# Side-chain edits in an antibody Fv designed against acylphosphatase

The binding site on acylphosphatase mixes charged side chains with aromatic rings and exposed loop backbone. An antibody Fv must cover the nonpolar surface while compensating for the water it strips from neighboring polar groups. All structures here are computed, and each statement about binding derives from a predicted score for the interface, with nothing measured.

Target sequence: MKQAQHFFISGRVQGVGFRWATCNRAIDLQLTGWVRNLSDGRVEVWAEGEALSLAHLAEWLKHGPSTARVEGLSESMVEAKNYKDFREIA

Starting design: VH: QVQLVQSGAEVKKPGASVKVSCKGSGYTISSYGMHWVRQAPGQRLEWIGEIYAEIYLERYNQKFKGRVTLTVDISASTAYMELSSLRSEDTAVYYCARGNDKLGALDIWGQGTLVTVSS VL: DVVMTQSPLSLPVTPGEPASISCRSSQSLHEGNSNSYLNWYLQKPGQSPQLLIYGASNRFSGVPDRFSGSGSGTDFTLKISRVEAEDVGVYYCMQSDNDSLTFGQGTKVEIK

Modelled complex:
């Protein structure tokens, strides 16, 4: 059953390759959705797929790429929109 | 081939609202973000917001949040920007522009719509 | 908001000569890939803006190869190797690195 989760990531998470790394990780986990920078300094992620893959993504997002310093992760279950790929959006 | 065609110039009084249309042709309007950008006389370009129907996304420049509403009529292939509580400083040319996620850029622009707000 | 600062603001040129425009952002636009979300637009007299360069250095379809972009982080440059009369207008840089897009002040290029 496809599930969906919505994440907000705070910390030193912009300008450090976070979005690109998130796309690579999500694609490897066969997840769809998107990632973007927010003007308040956070990163926002919407991901859809299998519950185990979502759990792996959530755990990875707590740390991000080695260039990042994640200070907080907010996550919630949401209704899937059935996105077809995983992409960065502006 | 791919075109964005906007509605004509408008003259409004302070406190009124304006709704500018942007008809897209040559592509599926819901598959790209539609951005709105304005340019007051002699000023730089200023981003207003984006609506991206396929991914259920709306975002607004905080300067305009609460006064601007972006919508899309997919069947008419037309996007709309409505700006309320107009002030004289809202006098500008308003552009619609297609966002292309692969480029991270605004690749196709409408011709612009002059909105004049005067008492 | 990310502040984008262009220089010069006015650039008179002689046709056939090179031109160079600088754009600086108030925070890094660098991403983990090789491209920054930094764009260049040209607004010719009486026209709407048109895309020239995306990802700091990539020419958009149909843009002549005399235009080139470079830079990363906070410092970006647009170069015109040989200015032609049709290149006059106002050049804008723009960042699309977050959900609040911002433009530079513009650089007016004109024939002297």
């Amino acid at each position: 059953m496809k599930q969906a989760q919505h994440f907000f990531i705070s910390g030193r998470v912009q300008g450090v390759g976070f979005r690109w790394a998130t796309c690579n990780r999500a694609i490897d986990l066969q997840l769809t959705g998107w990632v973007r920078n927010l003007s308040d300094g956070r990163v926002e992620v919407w991901a859809e797929g299998e519950a185990l893959s979502l759990a792996h993504l959530a755990e990875w997002l707590k740390h991000g790429p080695s260039t990042a310093r994640v200070e907080g992760l907010s996550e919630s279950m949401v209704e899937a929109k059935n996105y077809k790929d995983f992409r960065e959006i502006a | 081939q791919v075109q964005l065609v906007q509605s004509g110039a408008e003259v409004k009084k302070p406190g009124a609202s304006v709704k500018v249309s942007c008809k897209g042709s040559g592509y599926t309007i819901s598959s790209y973000g539609m951005h709105w950008v304005r340019q007051a006389p002699g000023q730089r370009l200023e981003w207003i917001g984006e609506i991206y129907a396929e991914i259920y996304l709306e975002r607004y420049n905080q300067k305009f949040k609460g006064r601007v509403t972006l919508t899309v009529d997919i069947s008419a292939s037309t996007a709309y920007m409505e700006l309320s509580s107009l002030r004289s400083e809202d006098t500008a040319v308003y552009y619609c522009a297609r966002g292309n996620d692969k480029l991270g850029a605004l690749d196709i622009w409408g011709q612009g719509t002059l909105v004049t707000v005067s008492s | 908001d990310v502040v984008m600062t262009q220089s010069p603001l006015s650039l008179p040129v002689t046709p056939g000569e090179p031109a160079s425009i600088s754009c600086r952002s108030s925070q890094s636009l660098h991403e983990g890939n090789s491209n920054s979300y930094l764009n260049w637009y040209l607004q010719k007299p009486g026209q709407s803006p048109q895309l020239l360069i995306y990802g700091a250095s990539n020419r958009f379809s149909g843009v002549p190869d005399r235009f080139s972009g470079s830079g990363s982080g906070t410092d970006f440059t647009l170069k015109i190797s040989r200015v032609e009369a049709e290149d006059v207008g106002v050049y804008y840089c723009m960042q699309s690195d977050n959900d609040s897009l911002t433009f530079g002040q513009g650089t007016k290029v004109e024939i002297k």

Residues are numbered sequentially along each chain, without an antibody numbering scheme. Each edit is made on the template, the best design so far.

## Aspartate in place of light-chain Asn33

Light-chain Asn33, in CDR-L1, rests against target Trp20. With aspartate in its place, predicted affinity is essentially unchanged, and the starting design remains the template. Aspartate keeps the ring contact, probably because it resembles asparagine in shape, and light-chain Asp97 gains a hydrogen bond to target Asn37.

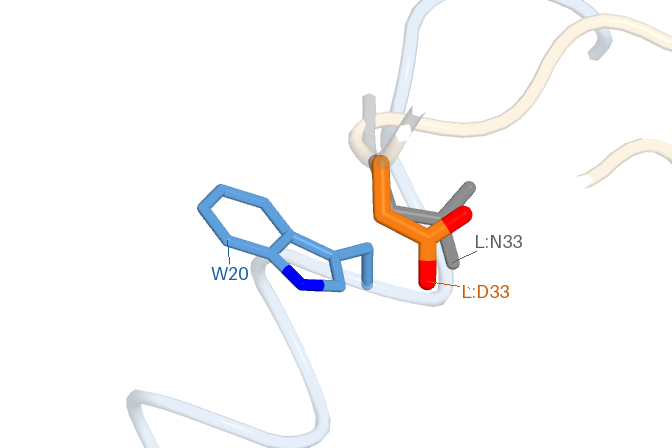
Aspartate in place of light-chain Asn33 beside target Trp20, with the old side chain gray, the new one orange and target residues blue. Here and below, any dashes link polar atoms that lie close in one sampled model; the text follows the consensus of the predictions, so the two can differ.

## Leucine in place of heavy-chain Ile55

Heavy-chain Ile55, in CDR-H2, lies against target Tyr83 and Ile89 and makes a backbone hydrogen bond to Tyr83. Leucine in its place is predicted to strengthen binding and is carried forward. Its contacts are the same, so they do not explain the gain, although moving the branch point away from the backbone may ease the fit.

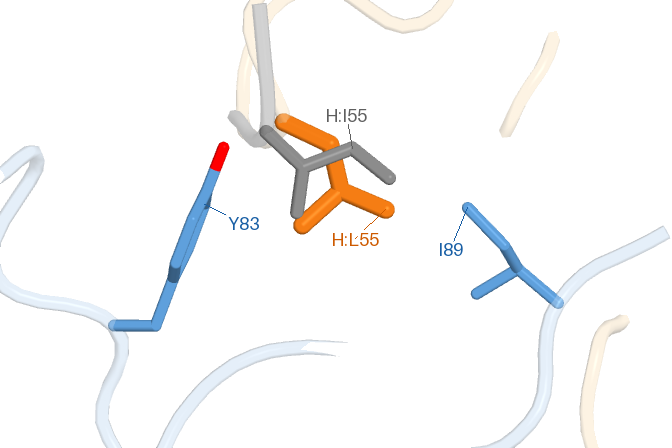
Leucine in place of heavy-chain Ile55, with target Tyr83 and Ile89.

## Isoleucine in place of heavy-chain Gly99

Heavy-chain Gly99, in CDR-H3, has no persistent target contact. With isoleucine in its place, predicted affinity rises, and this design becomes the template. Isoleucine only grazes target Ala90. Light-chain Asp99 now meets target Arg36, while heavy-chain Arg59 loses its packing against Ala90. The benefit may be indirect, since a branched residue restricts a loop more than glycine does.

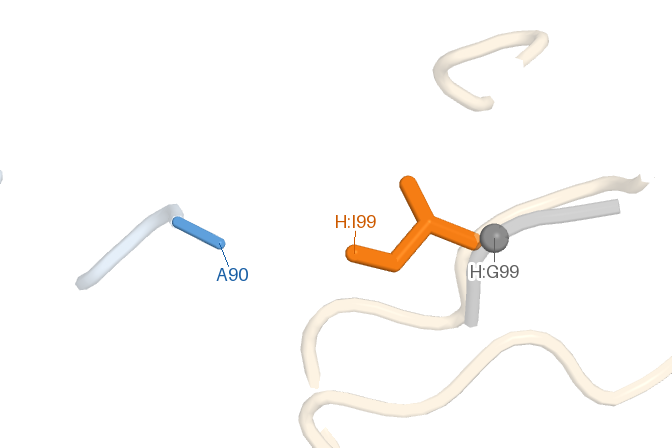
Isoleucine in place of heavy-chain Gly99, with target Ala90.

## Tryptophan in place of heavy-chain Leu55

Heavy-chain Leu55 now contacts target Trp34 as well as Tyr83 and Ile89. The design with tryptophan in its place is inferior by the score, so leucine stays. The indole retains Tyr83 and Ile89 but trades Trp34 for target Arg87. Although heavy-chain Glu50 gains a salt bridge to target Arg36, heavy-chain Tyr52 and Arg59 lose hydrogen bonds, suggesting that the bulky ring displaces its neighbors.

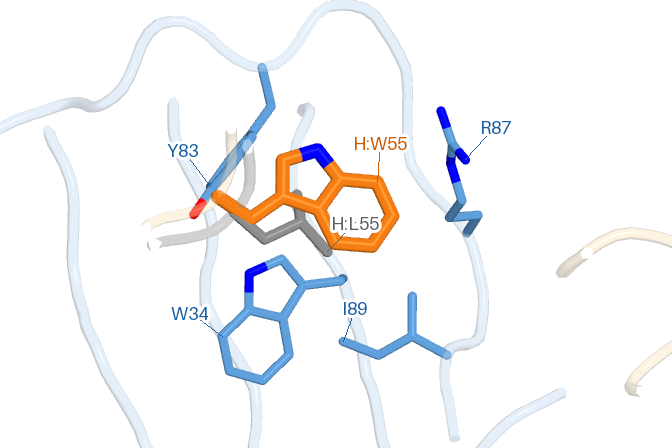
Tryptophan in place of heavy-chain Leu55, with target Trp34, Tyr83, Arg87 and Ile89.

## Isoleucine in place of heavy-chain Asp101

Heavy-chain Asp101, in CDR-H3, forms a salt bridge with target Arg87. Isoleucine in its place is expected to reduce affinity greatly and is not kept. It lies against target Arg87 and Ile89, while heavy-chain Tyr52 loses its hydrogen bond to the former and heavy-chain Leu55 its contact with the latter. Nonpolar contact apparently cannot replace the charge pair.

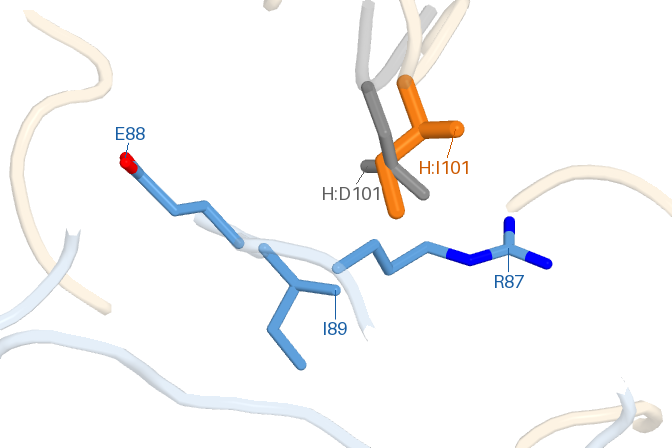
Isoleucine in place of heavy-chain Asp101, with target Arg87, Glu88 and Ile89.

## Tyrosine in place of heavy-chain Asp101

This design puts tyrosine in place of the same aspartate, the partner of target Arg87. Predicted affinity falls sharply, and the template stands. Tyrosine only brushes target Glu88, and light-chain Asn33 loses contact with target Trp20. A neutral hydroxyl on a large ring seems a poor substitute for a compact carboxylate.

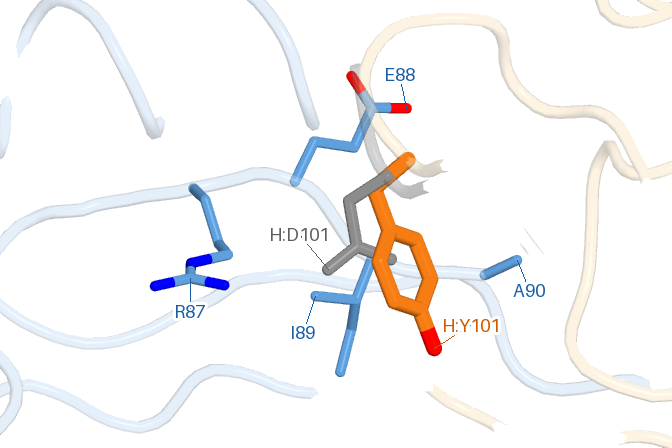
Tyrosine in place of heavy-chain Asp101, with target Arg87, Glu88, Ile89 and Ala90.

## Methionine in place of light-chain Ser96

Light-chain Ser96, in CDR-L3, makes marginal contact with target Ala90. The design with methionine in its place is far inferior by the score, and serine is retained. The complex cannot be modelled reliably, so no new contacts can be assigned. There may be too little room for a long side chain.

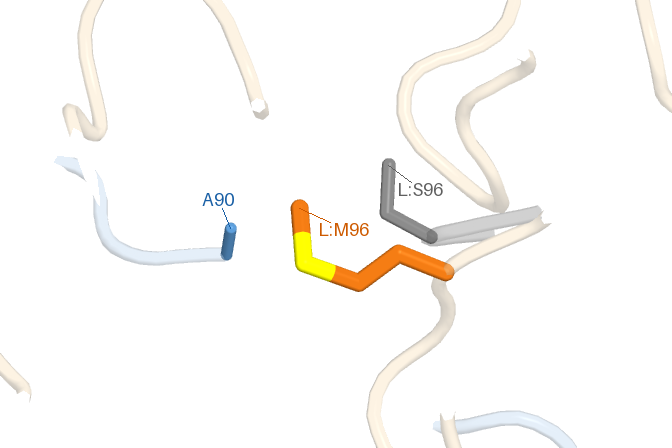
Methionine in place of light-chain Ser96, with target Ala90 and the old binder superimposed on the new pose.

## Leucine in place of light-chain Asp97

Light-chain Asp97, in CDR-L3, forms a salt bridge with target Arg19 and backbone hydrogen bonds to target Arg19 and Asn37. Leucine in its place is predicted to weaken binding and is set aside. The backbone bonds survive, but the salt bridge does not, which probably contributes to the decline. Across the interface, target Arg87 also switches its salt bridge from heavy-chain Asp101 to heavy-chain Glu54.

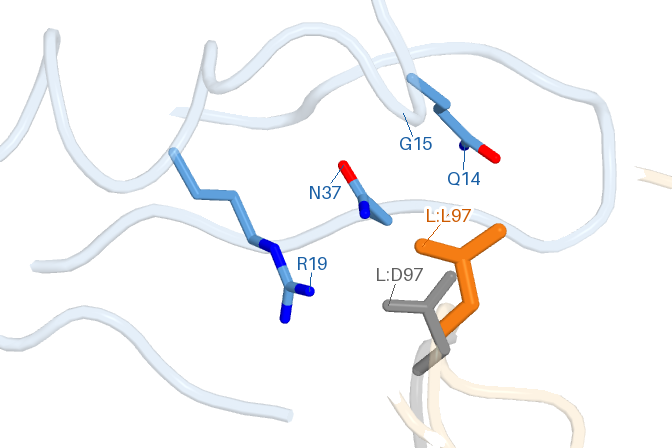
Leucine in place of light-chain Asp97, with target Gln14, Gly15, Arg19 and Asn37.

## Proline in place of light-chain Asn98

Light-chain Asn98 sits against target Asn37 and Ser39. With proline in its place, predicted affinity falls steeply, and the template is unchanged. The binder's placement is too uncertain for contacts to be read. Proline constrains the backbone and lacks an amide hydrogen, so it may distort a stretch in which the flanking residues make backbone hydrogen bonds to the target.

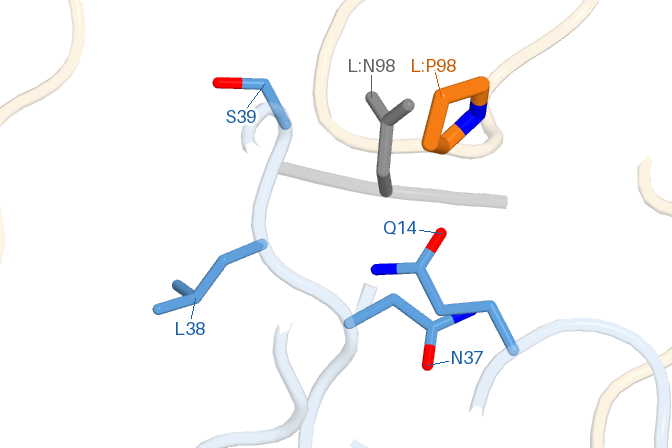
Proline in place of light-chain Asn98, with target Gln14, Asn37, Leu38 and Ser39.

## Lysine in place of light-chain Glu31

Light-chain Glu31, in CDR-L1, lies against target Gly17 and Arg19, pairs with the arginine's charge and hydrogen-bonds to the target backbone at Phe18 and Arg19. Lysine in its place is expected to reduce affinity, so glutamate stays. Lysine touches only target Trp20, and target Arg87 again exchanges heavy-chain Asp101 for Glu54. A cation is probably ill suited to backbone amides at the start of a helix, particularly beside an arginine.

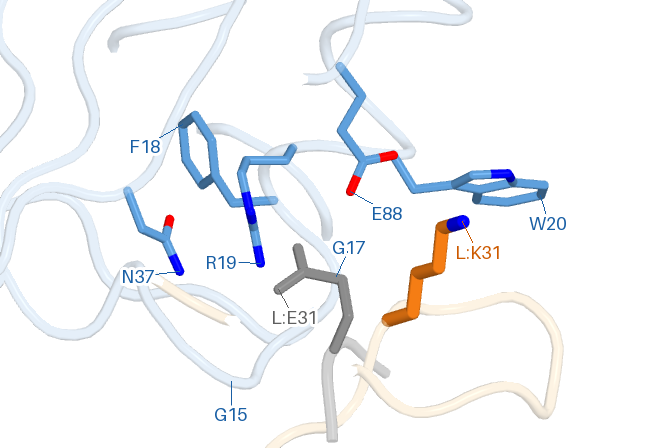
Lysine in place of light-chain Glu31, with target Gly17, Phe18, Arg19 and Trp20.

## Threonine in place of heavy-chain Glu54

Heavy-chain Glu54, in CDR-H2, only skims target Tyr83 and Arg87. Threonine in its place gives a design that is inferior by the score and is not adopted. A faint contact with Tyr83 remains. So small a change in contacts explains little, though longer-range attraction to the arginine may be lost.

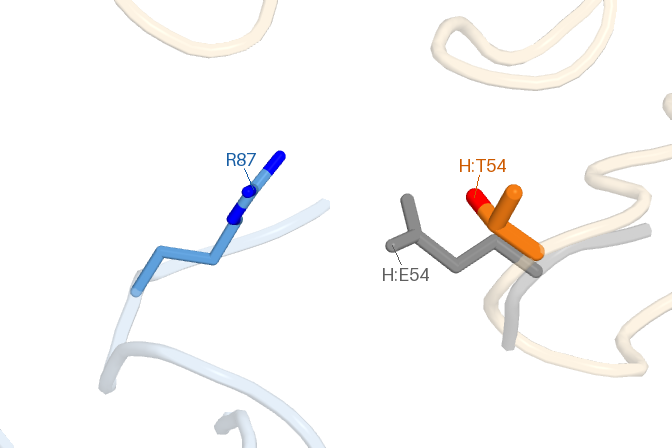
Threonine in place of heavy-chain Glu54, with target Arg87.

## Lysine in place of heavy-chain Arg59

Heavy-chain Arg59, in CDR-H2, hydrogen-bonds to the backbone of target Ala90 and lies near the like charge of target Arg36. Lysine in its place is expected to enhance affinity and enters the template. The lysine and light-chain Ser100 both gain hydrogen bonds to target Ser39, and light-chain Asp99 forms a salt bridge with Arg36. Because the edit conserves charge, the gain plausibly comes from repositioning it away from the target arginine.

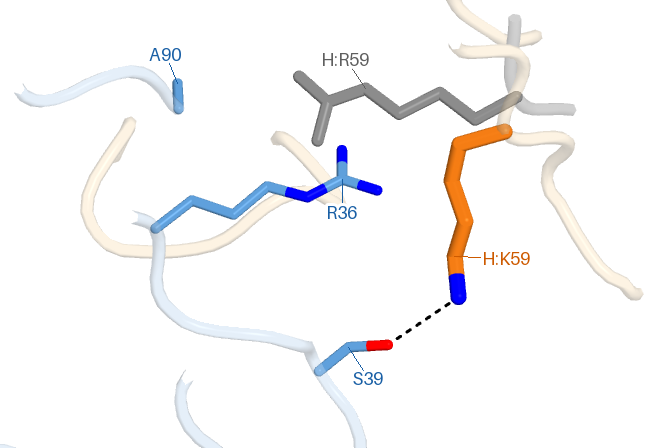
Lysine in place of heavy-chain Arg59, with target Arg36, Ser39 and Ala90.

## Isoleucine in place of heavy-chain Leu55

In this template, heavy-chain Leu55 touches target Trp34, Tyr83 and Ile89. Isoleucine, the starting residue, in its place is predicted to weaken binding markedly, and leucine is kept. Isoleucine meets Trp34 and Tyr83 but misses Ile89. The two side chains are isomers, so shape is the likely cause.

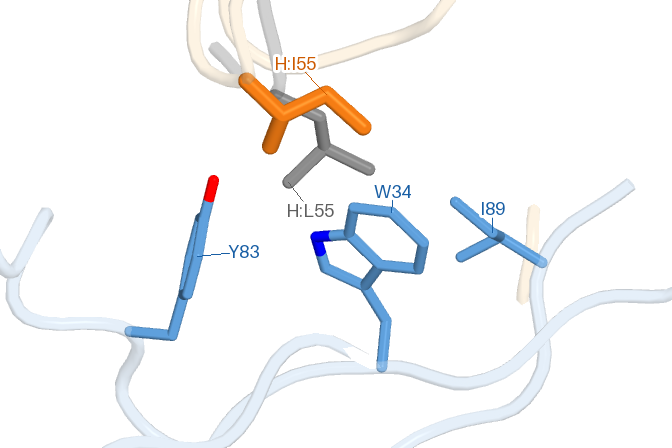
Isoleucine in place of heavy-chain Leu55, with target Trp34, Tyr83 and Ile89.

## Aspartate in place of light-chain Asn33, with heavy-chain edits present

Light-chain Asn33 still rests against target Trp20. With aspartate in its place, the design is superior by the score and becomes the template. The ring contact becomes marginal and no new one appears, so the contacts leave the gain unexplained. Since this edit makes little difference in the starting design, its effect appears to depend on the intervening heavy-chain edits, although none can be singled out.

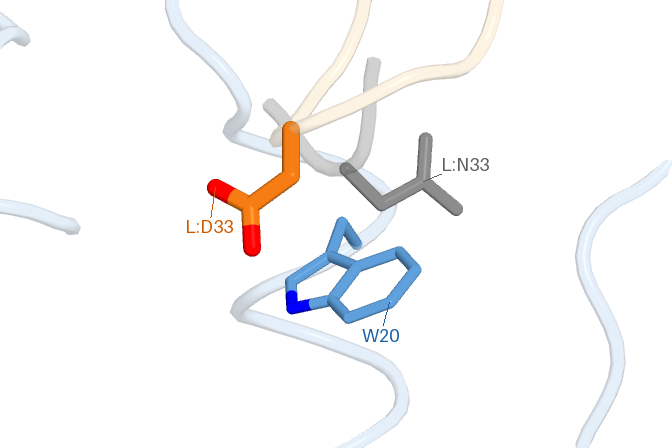
Aspartate in place of light-chain Asn33, with target Trp20.

## Isoleucine in place of heavy-chain Leu55, with light-chain Asp33 present

Isoleucine again takes the place of heavy-chain Leu55, which still spans target Trp34, Tyr83 and Ile89. Predicted affinity falls substantially, and leucine remains. The Ile89 contact is again absent, and heavy-chain Glu54 loses a backbone hydrogen bond to target Tyr83. This supports the inference that branching next to the backbone fits poorly here.

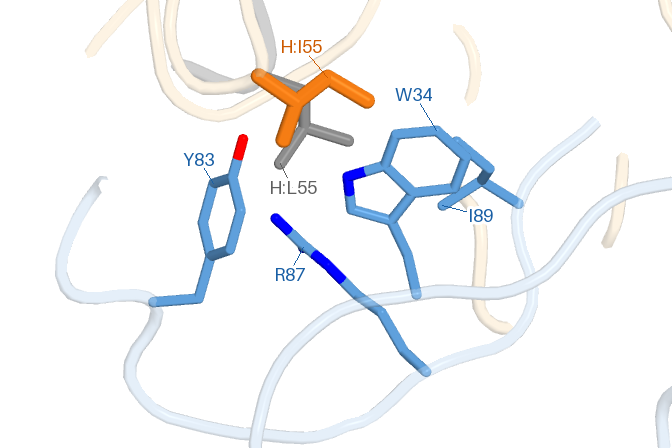
Isoleucine in place of heavy-chain Leu55, with target Trp34, Tyr83, Arg87 and Ile89.

## Arginine in place of light-chain Glu31

Light-chain Glu31 now hydrogen-bonds to the target backbone at Phe18, Arg19 and Trp20 and keeps its salt bridge to Arg19, while lying near the like charge of target Glu88. Arginine in its place is predicted to weaken binding and is not carried forward. It touches only Trp20, and heavy-chain Asp101 loses its hold on target Arg87. As with lysine, the likely difficulty is a positive hydrogen-bond donor where the target suits a negative acceptor.

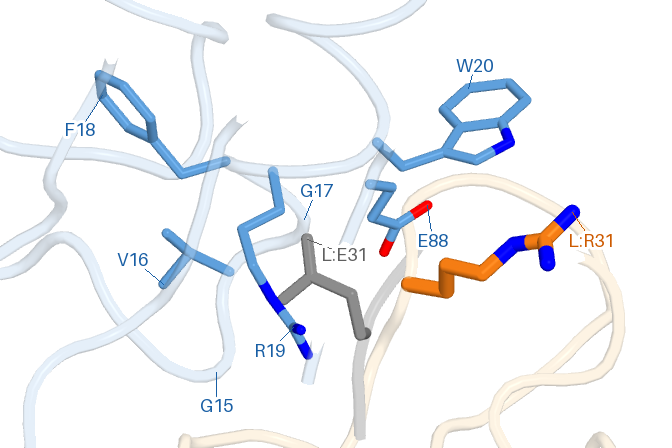
Arginine in place of light-chain Glu31, with target Phe18, Arg19, Trp20 and Glu88.

## Lysine in place of heavy-chain Asp101

Heavy-chain Asp101 lies against target Arg87 and Ile89 and pairs with the arginine's charge. The design with lysine in its place is far inferior by the score, so aspartate stays. No dependable model of the complex emerges. Repulsion from Arg87 is plausible, but the similar outcomes with isoleucine and tyrosine point to the missing carboxylate as the common cause.

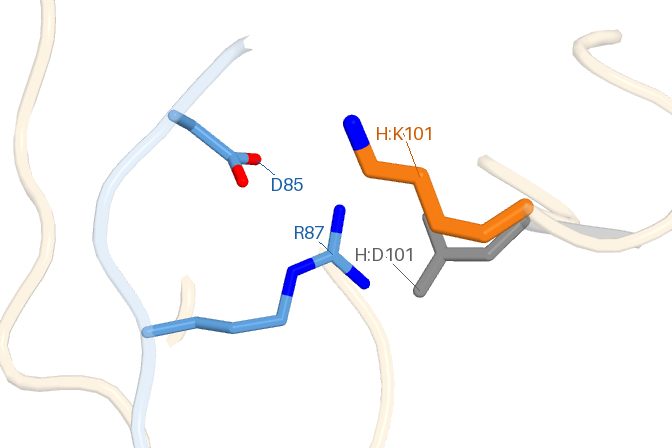
Lysine in place of heavy-chain Asp101, with target Asp85 and Arg87 and the old binder superimposed on the new pose.

## The combined edits and what the target favors

The best design carries leucine in place of Ile55, isoleucine in place of Gly99 and lysine in place of Arg59 on the heavy chain, with aspartate in place of light-chain Asn33. It is far superior to the starting design by the score, and its interface is predicted with confidence.

Final design: VH: QVQLVQSGAEVKKPGASVKVSCKGSGYTISSYGMHWVRQAPGQRLEWIGEIYAELYLEKYNQKFKGRVTLTVDISASTAYMELSSLRSEDTAVYYCARINDKLGALDIWGQGTLVTVSS VL: DVVMTQSPLSLPVTPGEPASISCRSSQSLHEGDSNSYLNWYLQKPGQSPQLLIYGASNRFSGVPDRFSGSGSGTDFTLKISRVEAEDVGVYYCMQSDNDSLTFGQGTKVEIK

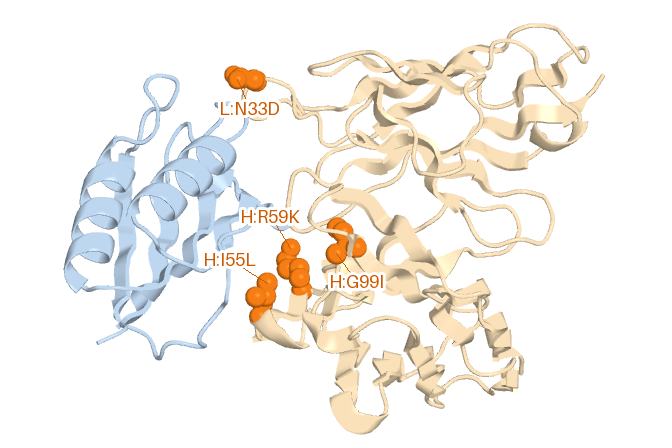
The whole final complex, with the target pale blue, the binder pale orange and the side chains that differ from the start as orange spheres.

The predictions favor carboxylates facing the target's arginines: heavy-chain Asp101 at Arg87, light-chain Glu31 and Asp97 at Arg19, and, judging from contacts alone, light-chain Asp99 at Arg36. They favor leucine at heavy-chain position 55, against target Trp34, Tyr83 and Ile89, and lysine over arginine at heavy-chain position 59, within reach of target Ser39. Heavy-chain Glu54 and Ile99 are preferred for less clear reasons, as is light-chain Asp33 once the heavy-chain edits are present. Heavy-chain Tyr52 and light-chain Tyr37 supply modelled hydrogen bonds to target Arg87 and Glu88, respectively, although no edit tests them.

The predictions disfavor removing or reversing the negative charge at heavy-chain position 101 or light-chain position 31, and removing it at light-chain position 97. They also argue against isoleucine or tryptophan at heavy-chain position 55. In CDR-L3, which runs along target Arg36 to Ser39, they favor keeping the small serine at light-chain position 96 and avoiding proline at light-chain position 98.